Q: A lone tryptophan sits among histidines, phenylalanines and charged residues at this site on a DinB family protein from a Chloroflexota bacterium. How does a 79-residue minibinder meet it?

The target is: MSSRTELLQRLDAVEERLATRASLRVTPGVLTGADPSTGEQWDAGQVWAHLAEFIPYWIEQARLVAAAGVDEPVEFGRTRTDPGRVGAIERDRHQPLTVLWSETHADIEWLRRLLESVDEGSFAARGLHPTLGIMSLERIVDEFLVGHLEEHADQLDELAGDSGTGPR

The starting binder is: MRRFELTPEVERALRRLLEEFFRSFDRLSEEEKEERLRRFNEALRRFVGLETSLDEFLEEAFPDIFDEDFRREFMSLFY

Predicted starting complex, target first:
């Protein structure tokens, strides 16, 4: 099974998980576990705001790397202190869930089309991250898009179940 | 590397990893120390050779410390 096929299958699965969470009631006041480094905790609104923000950001980063070809690595990426990231999360955390999910859902479809359109050889194209260094396009999509979606789906599962129990 | 960006959060994570590594190192036999040095040198060769990213280097060089939980925390600094 090719990397593209595996990534698309994972994307389909995580989209279904997120759609389920978007249709369920959010328990007010529940927070994520504290970040070990910063102590930061998020509510569901912040998680959904971040989902809406990071997908288009990382799609554009992936497109830049894919377009550059295989000869020279292309600069890409950020750290979590990026002002656009921080600002979007705080600005949008109170947006209605229906709005944030609509944006996230559309961006997942955009990612699907990107993955379907990328030449197989382009998955070896390289980006140069300011801290992480050299990363292939395949790893960029896996780490910052599909895997990142999976991490936040896990996080939303915890938020939905951790104040109480069981299915909603 | 000229383009490395070490935010305070990244620097703290790396410092924690190295402190734990050296704390555990003193309790190893000479054979275990030699094995760890061989692993580190190979990981470094691959990283310097642009075969791996920083997180892959840390996983290869320090697998007992850079476990799945540490890796998730570390990578979250770049999301």
């Amino acid at each position: 099974m090719s990397s593209r096929t595996e990534l698309l299958q994972r994307l389909d699965a995580v989209e279904e998980r997120l759609a389920t969470r978007a249709s369920l009631r959010v328990t007010p006041g529940v927070l994520t576990g504290a970040d070990p480094s910063t102590g930061e905790q998020w509510d569901a609104g912040q998680v959904w705001a971040h989902l809406a923000e990071f997908i288009p950001y990382w799609i554009e980063q992936a497109r830049l790397v894919a377009a550059a070809g295989v000869d020279e690595p292309v600069e890409f990426g950020r750290t979590r202190t990026d002002p656009g990231r921080v600002g979007a999360i705080e600005r949008d955390r109170h947006q209605p869930l229906t709005v944030l999910w609509s944006e996230t859902h559309a961006d997942i479809e955009w990612l699907r089309r990107l993955l379907e359109s990328v030449d197989e050889g382009s998955f070896a194209a390289r980006g140069l991250h300011p801290t992480l260094g050299i990363m292939s396009l395949e790893r960029i999509v896996d780490e910052f898009l599909v895997g990142h979606l999976e991490e936040h789906a896990d996080q939303l599962d915890e938020l939905a179940g951790d104040s109480g129990t069981g299915p909603r | 590397m000229r383009r490395f960006e070490l935010t305070p959060e990244v620097e703290r994570a790396l410092r924690r990893l190295l402190e734990e590594f050296f704390r555990s190192f003193d309790r190893l036999s000479e054979e275990e120390k030699e094995e760890r040095l061989r692993r580190f040198n190979e990981a470094l060769r691959r990283f310097v050779g642009l075969e791996t990213s920083l997180d892959e280097f840390l996983e290869e060089a320090f697998p007992d410390i850079f476990d799945e939980d540490f890796r998730r925390e570390f990578m979250s600094l770049f999301y």

A: The binder's last residue, Y79, reaches that tryptophan, target W58, while other parts lie along the target's 128–134 segment and around its R139. All structures and binding outcomes here are computational estimates, and none has been measured. Each variant is compared with the reference, the best design so far.

Q: Would D55T+Y79N bind any differently from the starting design?

A: Yes, more weakly in the prediction. Binder D55, in helix 3, trades its salt bridge with target R139 for a hydrogen bond and stops touching L132. The small N79 keeps target H148 but loses F144, W58 and E143. Either loss could matter.

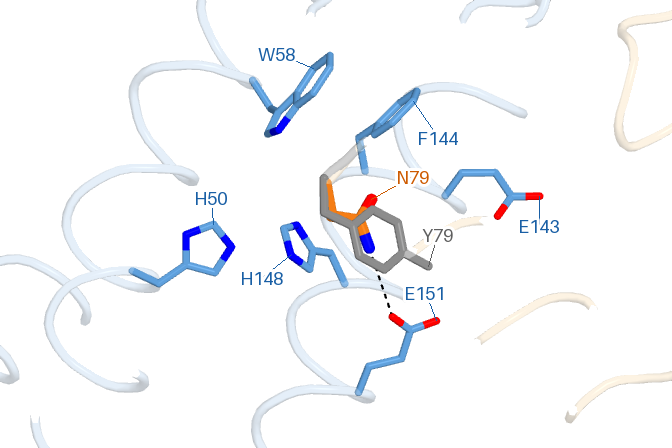
Y79N near target W58, F144 and H148, with the old side chain gray, the new one orange and target residues blue. Each close-up shows one of several predicted models, with close polar atoms joined by dashes; the text counts only contacts that most of the models share.

Q: Is predicted binding increased, decreased or unchanged by E5R+E20D+Y79K?

A: Essentially unchanged, so the reference stays. Binder R5 keeps the backbone hydrogen bonds to target P130 and T131, and position 20 has no steady contact. K79 appears to substitute well for tyrosine: its long chain lies against target F144 and H148, and its charge pairs with E143 and E151.

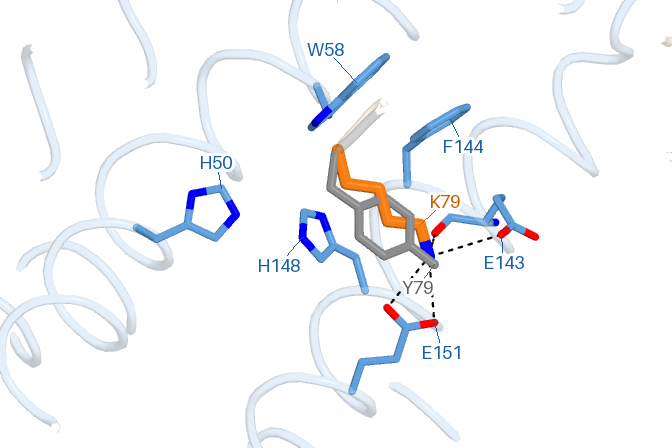
Y79K with target E143, F144, H148 and E151.

Q: S76L+Y79H would impair recognition of the target. True?

A: Not true; predicted recognition stays steady, and the reference stands. In binder helix 4, L76 gives up a hydrogen bond to target R80 but rests against E151. The H79 ring preserves contact with target F144 and H148, which may help explain the tolerance.

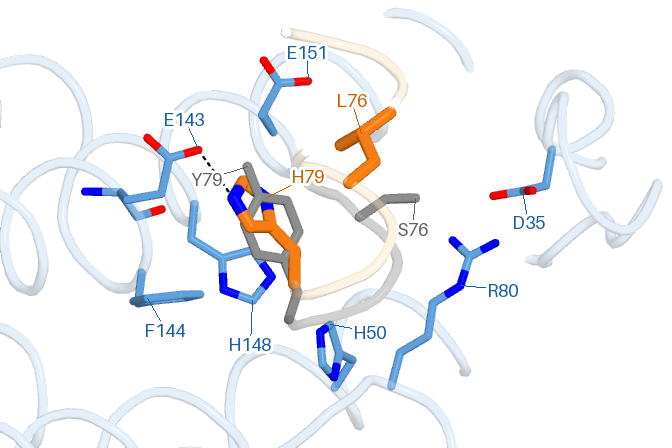
Y79H and S76L with target R80, F144, H148 and E151.

Q: How would S53L+R71D change the interaction?

A: It would weaken it greatly in the model, leaving no reliable placement. Leucine cannot make binder S53's hydrogen bond to target R139. Aspartate at 71 would put a negative charge where arginine paired with target E143. Both are plausible causes.

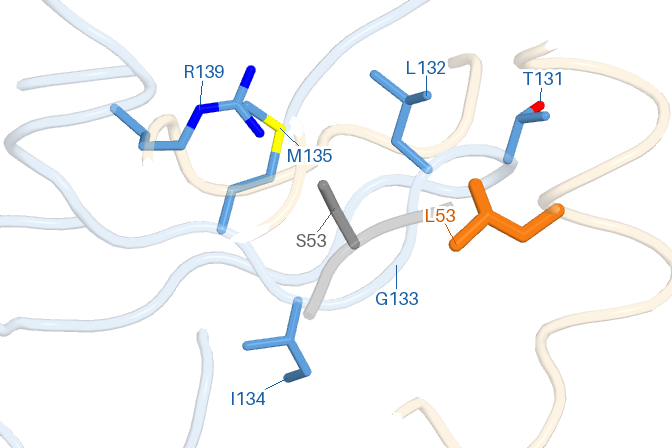
S53L near target I134 and R139, with the variant laid onto the earlier pose.

Q: Does D55I+R71Y+F78E retain less affinity than the reference?

A: Yes, far less is predicted, and the docking becomes uncertain. The binder gives up its salt bridges from 55 to target R139 and from 71 to E143. Its F78, in helix 4, had nestled among target T79, H129, T131, L132 and F144, a pocket probably ill suited to a charge.

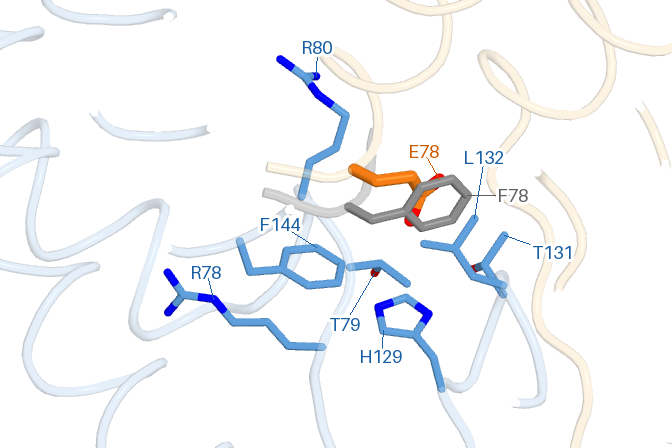
F78E among target T79, H129, T131, L132 and F144.

Q: Is E56Y+R72D+E73D a stronger binder or a weaker one?

A: A much weaker one by prediction, with no dependable pose. Binder E56 loses the charge that paired with target R139, and position 72 now has the same charge as its former partner, target E151. The shorter D73 may also reach target P36 and S37 less well.

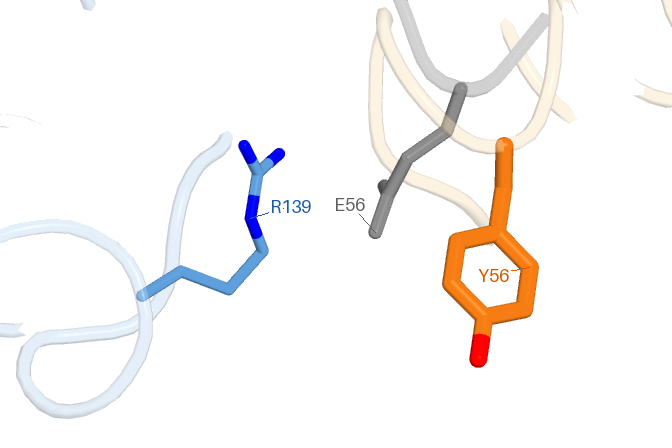
E56Y beside target R139, with the variant superimposed on the earlier pose.

Q: Would L50N+F74L bind any differently?

A: Yes, far more weakly in the model, which cannot place it with confidence. Binder loop residue L50 made a hydrophobic contact with target I134 that asparagine would mimic poorly. Binder F74 only grazed target L132, so it might instead support the binder's fold; the contacts alone hardly explain so large a drop.

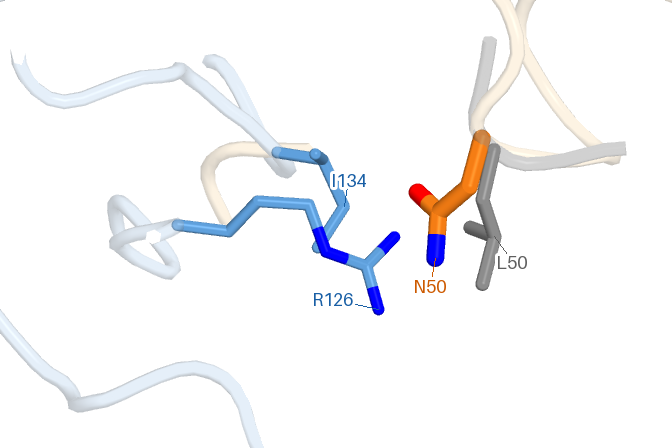
L50N near target R126 and I134, with the variant overlaid on the earlier pose.

Q: How would you classify binding after R3N+T52V+L77K?

A: Sharply decreased in the prediction, with no trustworthy pose. Binder R3 can no longer form its salt bridge with target E75, while T52 only brushed I134. Binder L77 lay against target R80, where a lysine could be repelled.

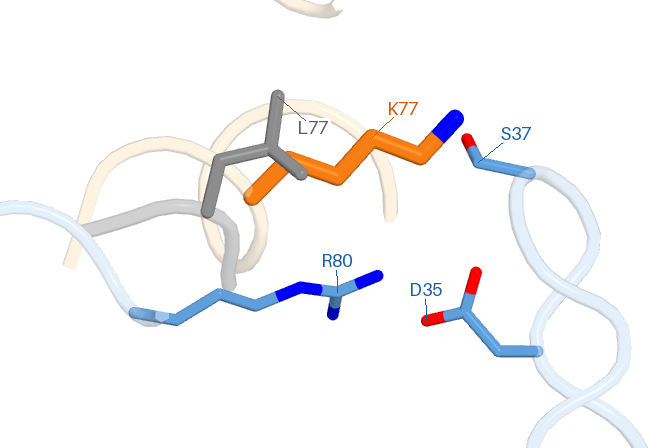
L77K near target D35, S37 and R80, with the variant laid onto the earlier pose.

Q: R3K+E5V+E56L would impair recognition. True?

A: True, predicted recognition is severely impaired. Binder K3 stays positive yet misses target E75, and L56 touches R139 without a salt bridge. Binder V5 keeps its backbone bonds, so the two lost charge pairs are the likelier explanation.

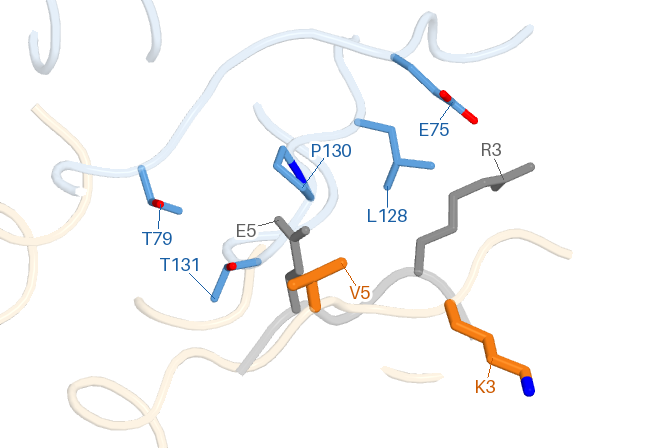
E5V and R3K with target E75, P130 and T131.

Q: How would R72N+F78K change the interaction?

A: It is expected to weaken it greatly. Binder N72 loses target E151, and K78 leaves the phenylalanine's pocket, only skimming target F144, H148 and E151. The whole binder shifts, suggesting that the ring helped anchor it.

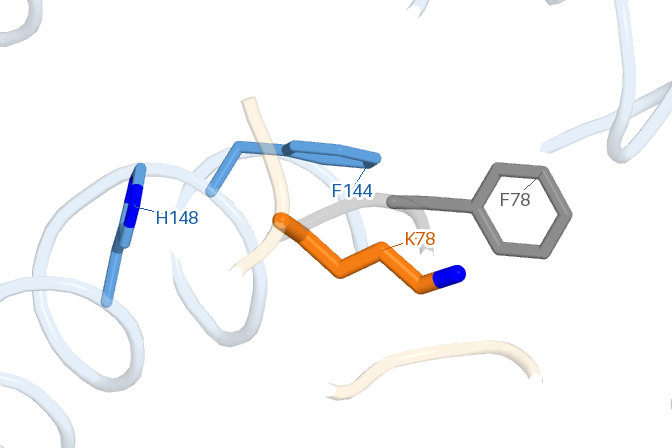
F78K near target F144 and H148, with the old binder laid onto the new pose.

Q: Does R2F+T52I+Y79K retain less affinity?

A: No, it is predicted to hold more, and it becomes the reference. Binder R2 had no steady contact, whereas F2 spreads over target L128, P130, T131, L132 and G133. Binder I52 only brushes target I134, and K79 again pairs with E143 and E151. Since K79 appeared earlier without a gain, the new ring is a plausible contributor, though it is not isolated.

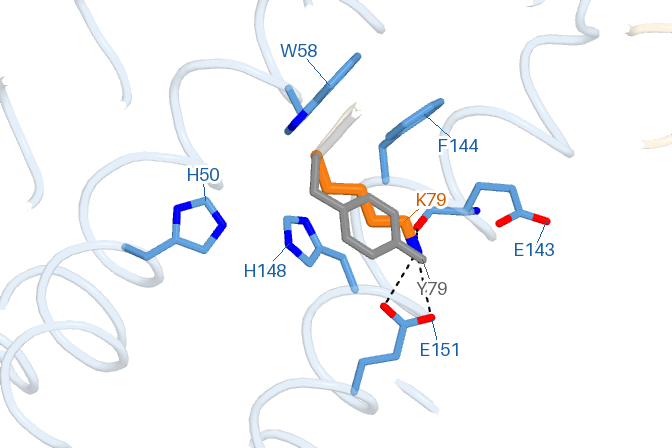
Y79K beside target W58, E143, F144, H148 and E151.

Q: Against this new reference, is E5W+R72H+K79L stronger or weaker?

A: Weaker, as modelled. Binder W5 keeps the backbone bonds, and H72 exchanges a faint contact with target E151 for one with R168. L79 still touches target F144 and H148 but loses both salt bridges and the backbone bonds to W58 and R78, suggesting that hydrophobic contact alone serves this position less well.

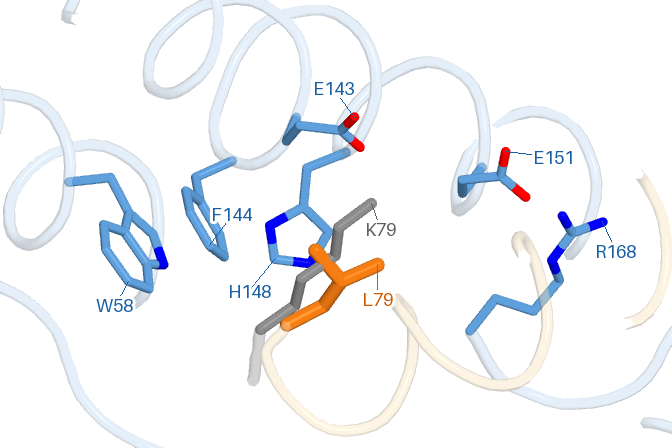
K79L with target E143, F144, H148 and E151.

Q: Would S76T+F78Y bind any differently?

A: Yes, far more weakly by prediction. Binder T76 hydrogen bonds to target D35 instead of R80. Y78 keeps the pocket contacts and adds a hydrogen bond to target T131, while the binder's N-terminal loop loses some contact with P130 and T131. The hydroxyl may disturb the fit, but the contacts do not clearly account for the size of the loss.

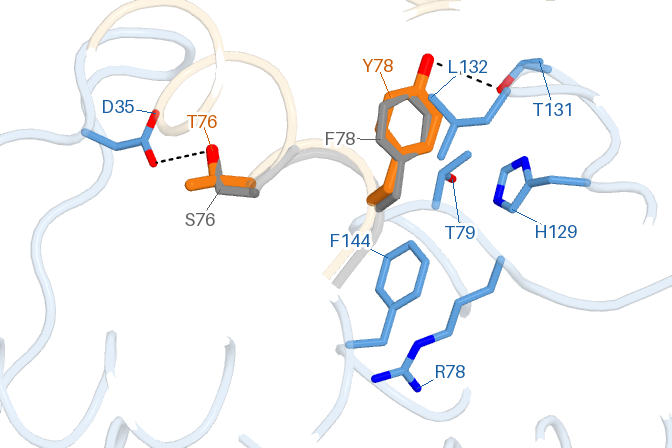
F78Y and S76T with target D35, H129, T131 and F144.

Q: Is binding increased, decreased or unchanged by F2H+F4P+E5K?

A: About unchanged in the model, so these replacements are not kept. Binder H2 covers less than phenylalanine but still touches target L128, P130 and G133. P4 trades a backbone bond with target P130 for contact with T131, and K5 preserves the glutamate's contacts.

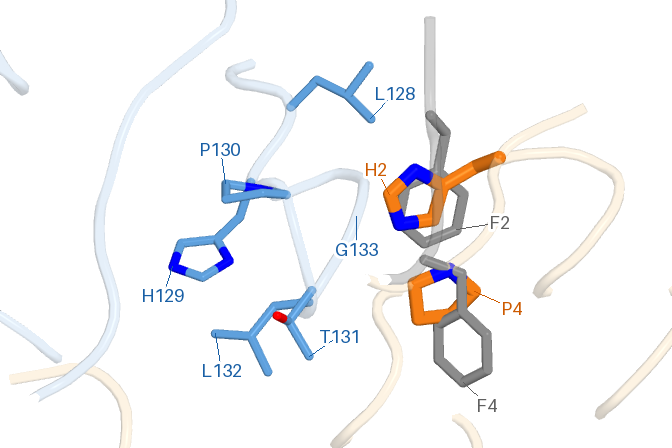
F2H and F4P along target L128, P130, T131 and G133.

Q: F2L+M75W+F78S would impair recognition. True?

A: True, and heavily so in the prediction. Binder L2 makes no steady contact. Of the pocket, S78 retains only target L132 and a backbone bond to H129. In helix 4, W75 adds target M135 and F144 to the methionine's contacts with L132 and E143, apparently too little to offset two lost rings.

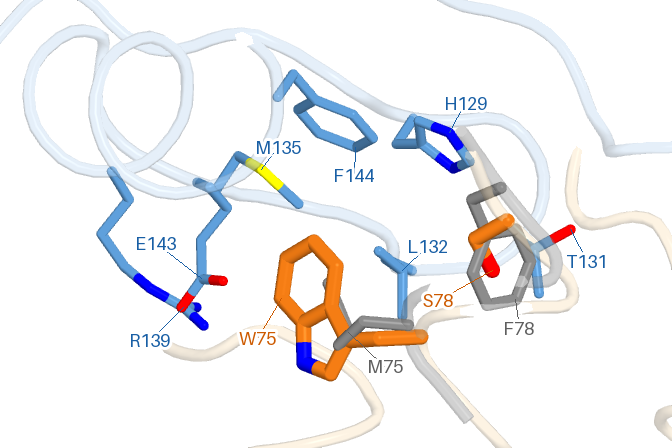
F78S and M75W with target H129, L132, M135 and F144.

Q: How would E73L+S76W+L77Y change the interaction?

A: It would weaken it, as computed. Binder L73 loses the hydrogen bond to target S37, and W76 loses the one to R80. W76 now touches target E151, H152 and Q155, and Y77 lies on T79 and R80, but extra bulk on this polar surface seems not to compensate.

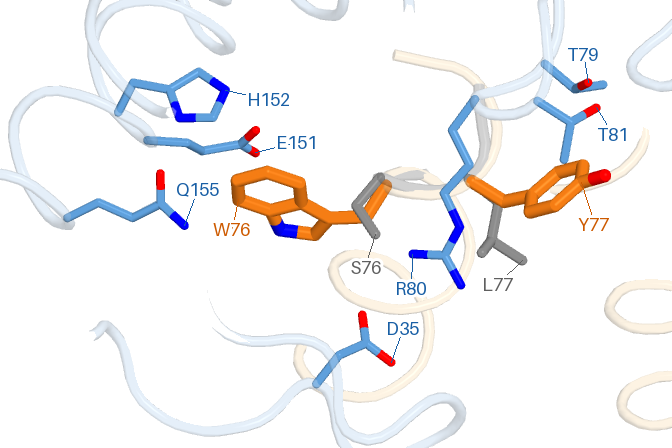
L77Y and S76W with target T79, R80, E151, H152 and Q155.

Q: Does E9D+L54V+E56Q retain less affinity?

A: Yes, less is predicted. The shorter binder D9, in helix 1, scarcely reaches target T38, while V54 keeps its backbone bond and packing with L132. Binder Q56 reduces the salt bridge with target R139 to a hydrogen bond. Every variant that removes this charge fares worse, though each carries other replacements.

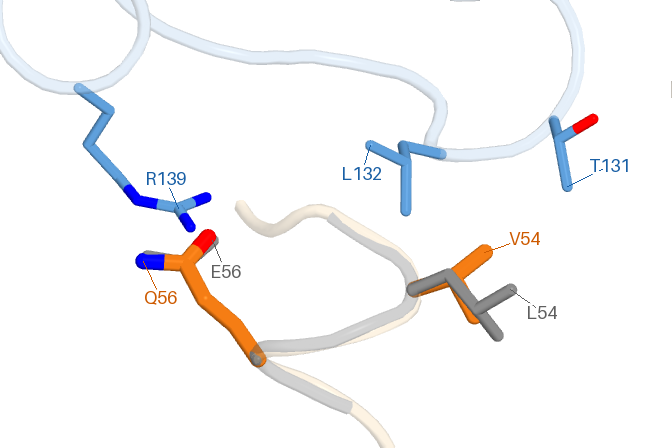
L54V and E56Q with target T131, L132 and R139.

Q: Is F4P+E59S a stronger binder or a weaker one?

A: A stronger one by prediction, and it becomes the reference. Binder P4 again exchanges the bond to target P130 for contact with T131, and binder L50 settles against L128 and I134. Position 59 has no steady contact either way. Proline may stiffen the loop, but it appeared earlier without a gain, so neither replacement earns sole credit.

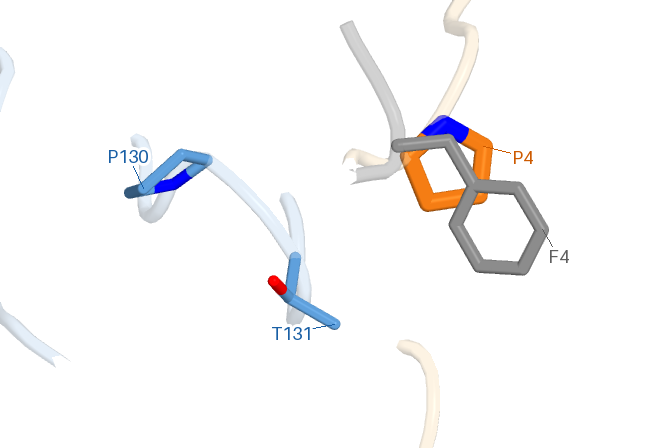
F4P beside target P130 and T131.

Q: Which design comes out best overall?

A: That last reference, which carries R2F+F4P+T52I+E59S+Y79K. It is predicted to bind better than the start, with a confidently modelled interface.

Its sequence is: MFRPELTPEVERALRRLLEEFFRSFDRLSEEEKEERLRRFNEALRRFVGLEISLDEFLSEAFPDIFDEDFRREFMSLFK

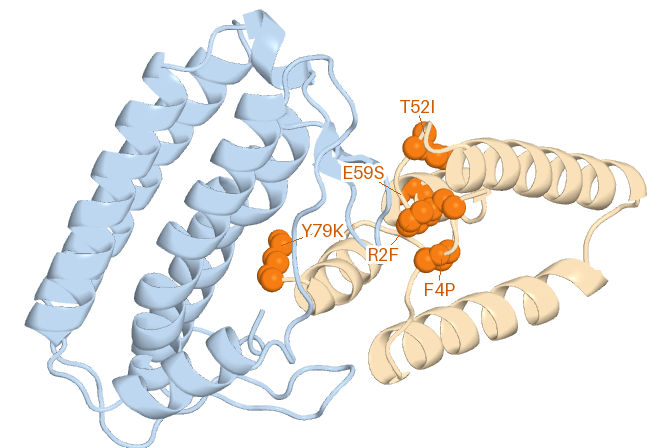
The final complex, with the target pale blue, the binder pale orange and side chains that differ from the start as orange spheres.

Q: What does this target want from a binder?

A: The predictions favor phenylalanine at binder 78, in the pocket by target H129, L132 and F144, and a ring at 2 over L128 and G133. Nonpolar binder P4, L50, L54 and M75 extend that packing. Binder 5 and 54 bond through their backbones to target P130 and L132, and position 5 tolerates a positive side chain.

They also favor binder S53, D55 and E56 around target R139, R71 opposite E143, and R3 kept as arginine. At binder 79, lysine or an aromatic ring suits target F144 and H148, with lysine also reaching the nearby glutamates.

They disfavor charged, small or hydroxyl-bearing replacements at binder 78, loss of the acids facing target R139, and extra bulk across binder 76 and 77. Since the replacements come in groups, each single-position preference remains an inference.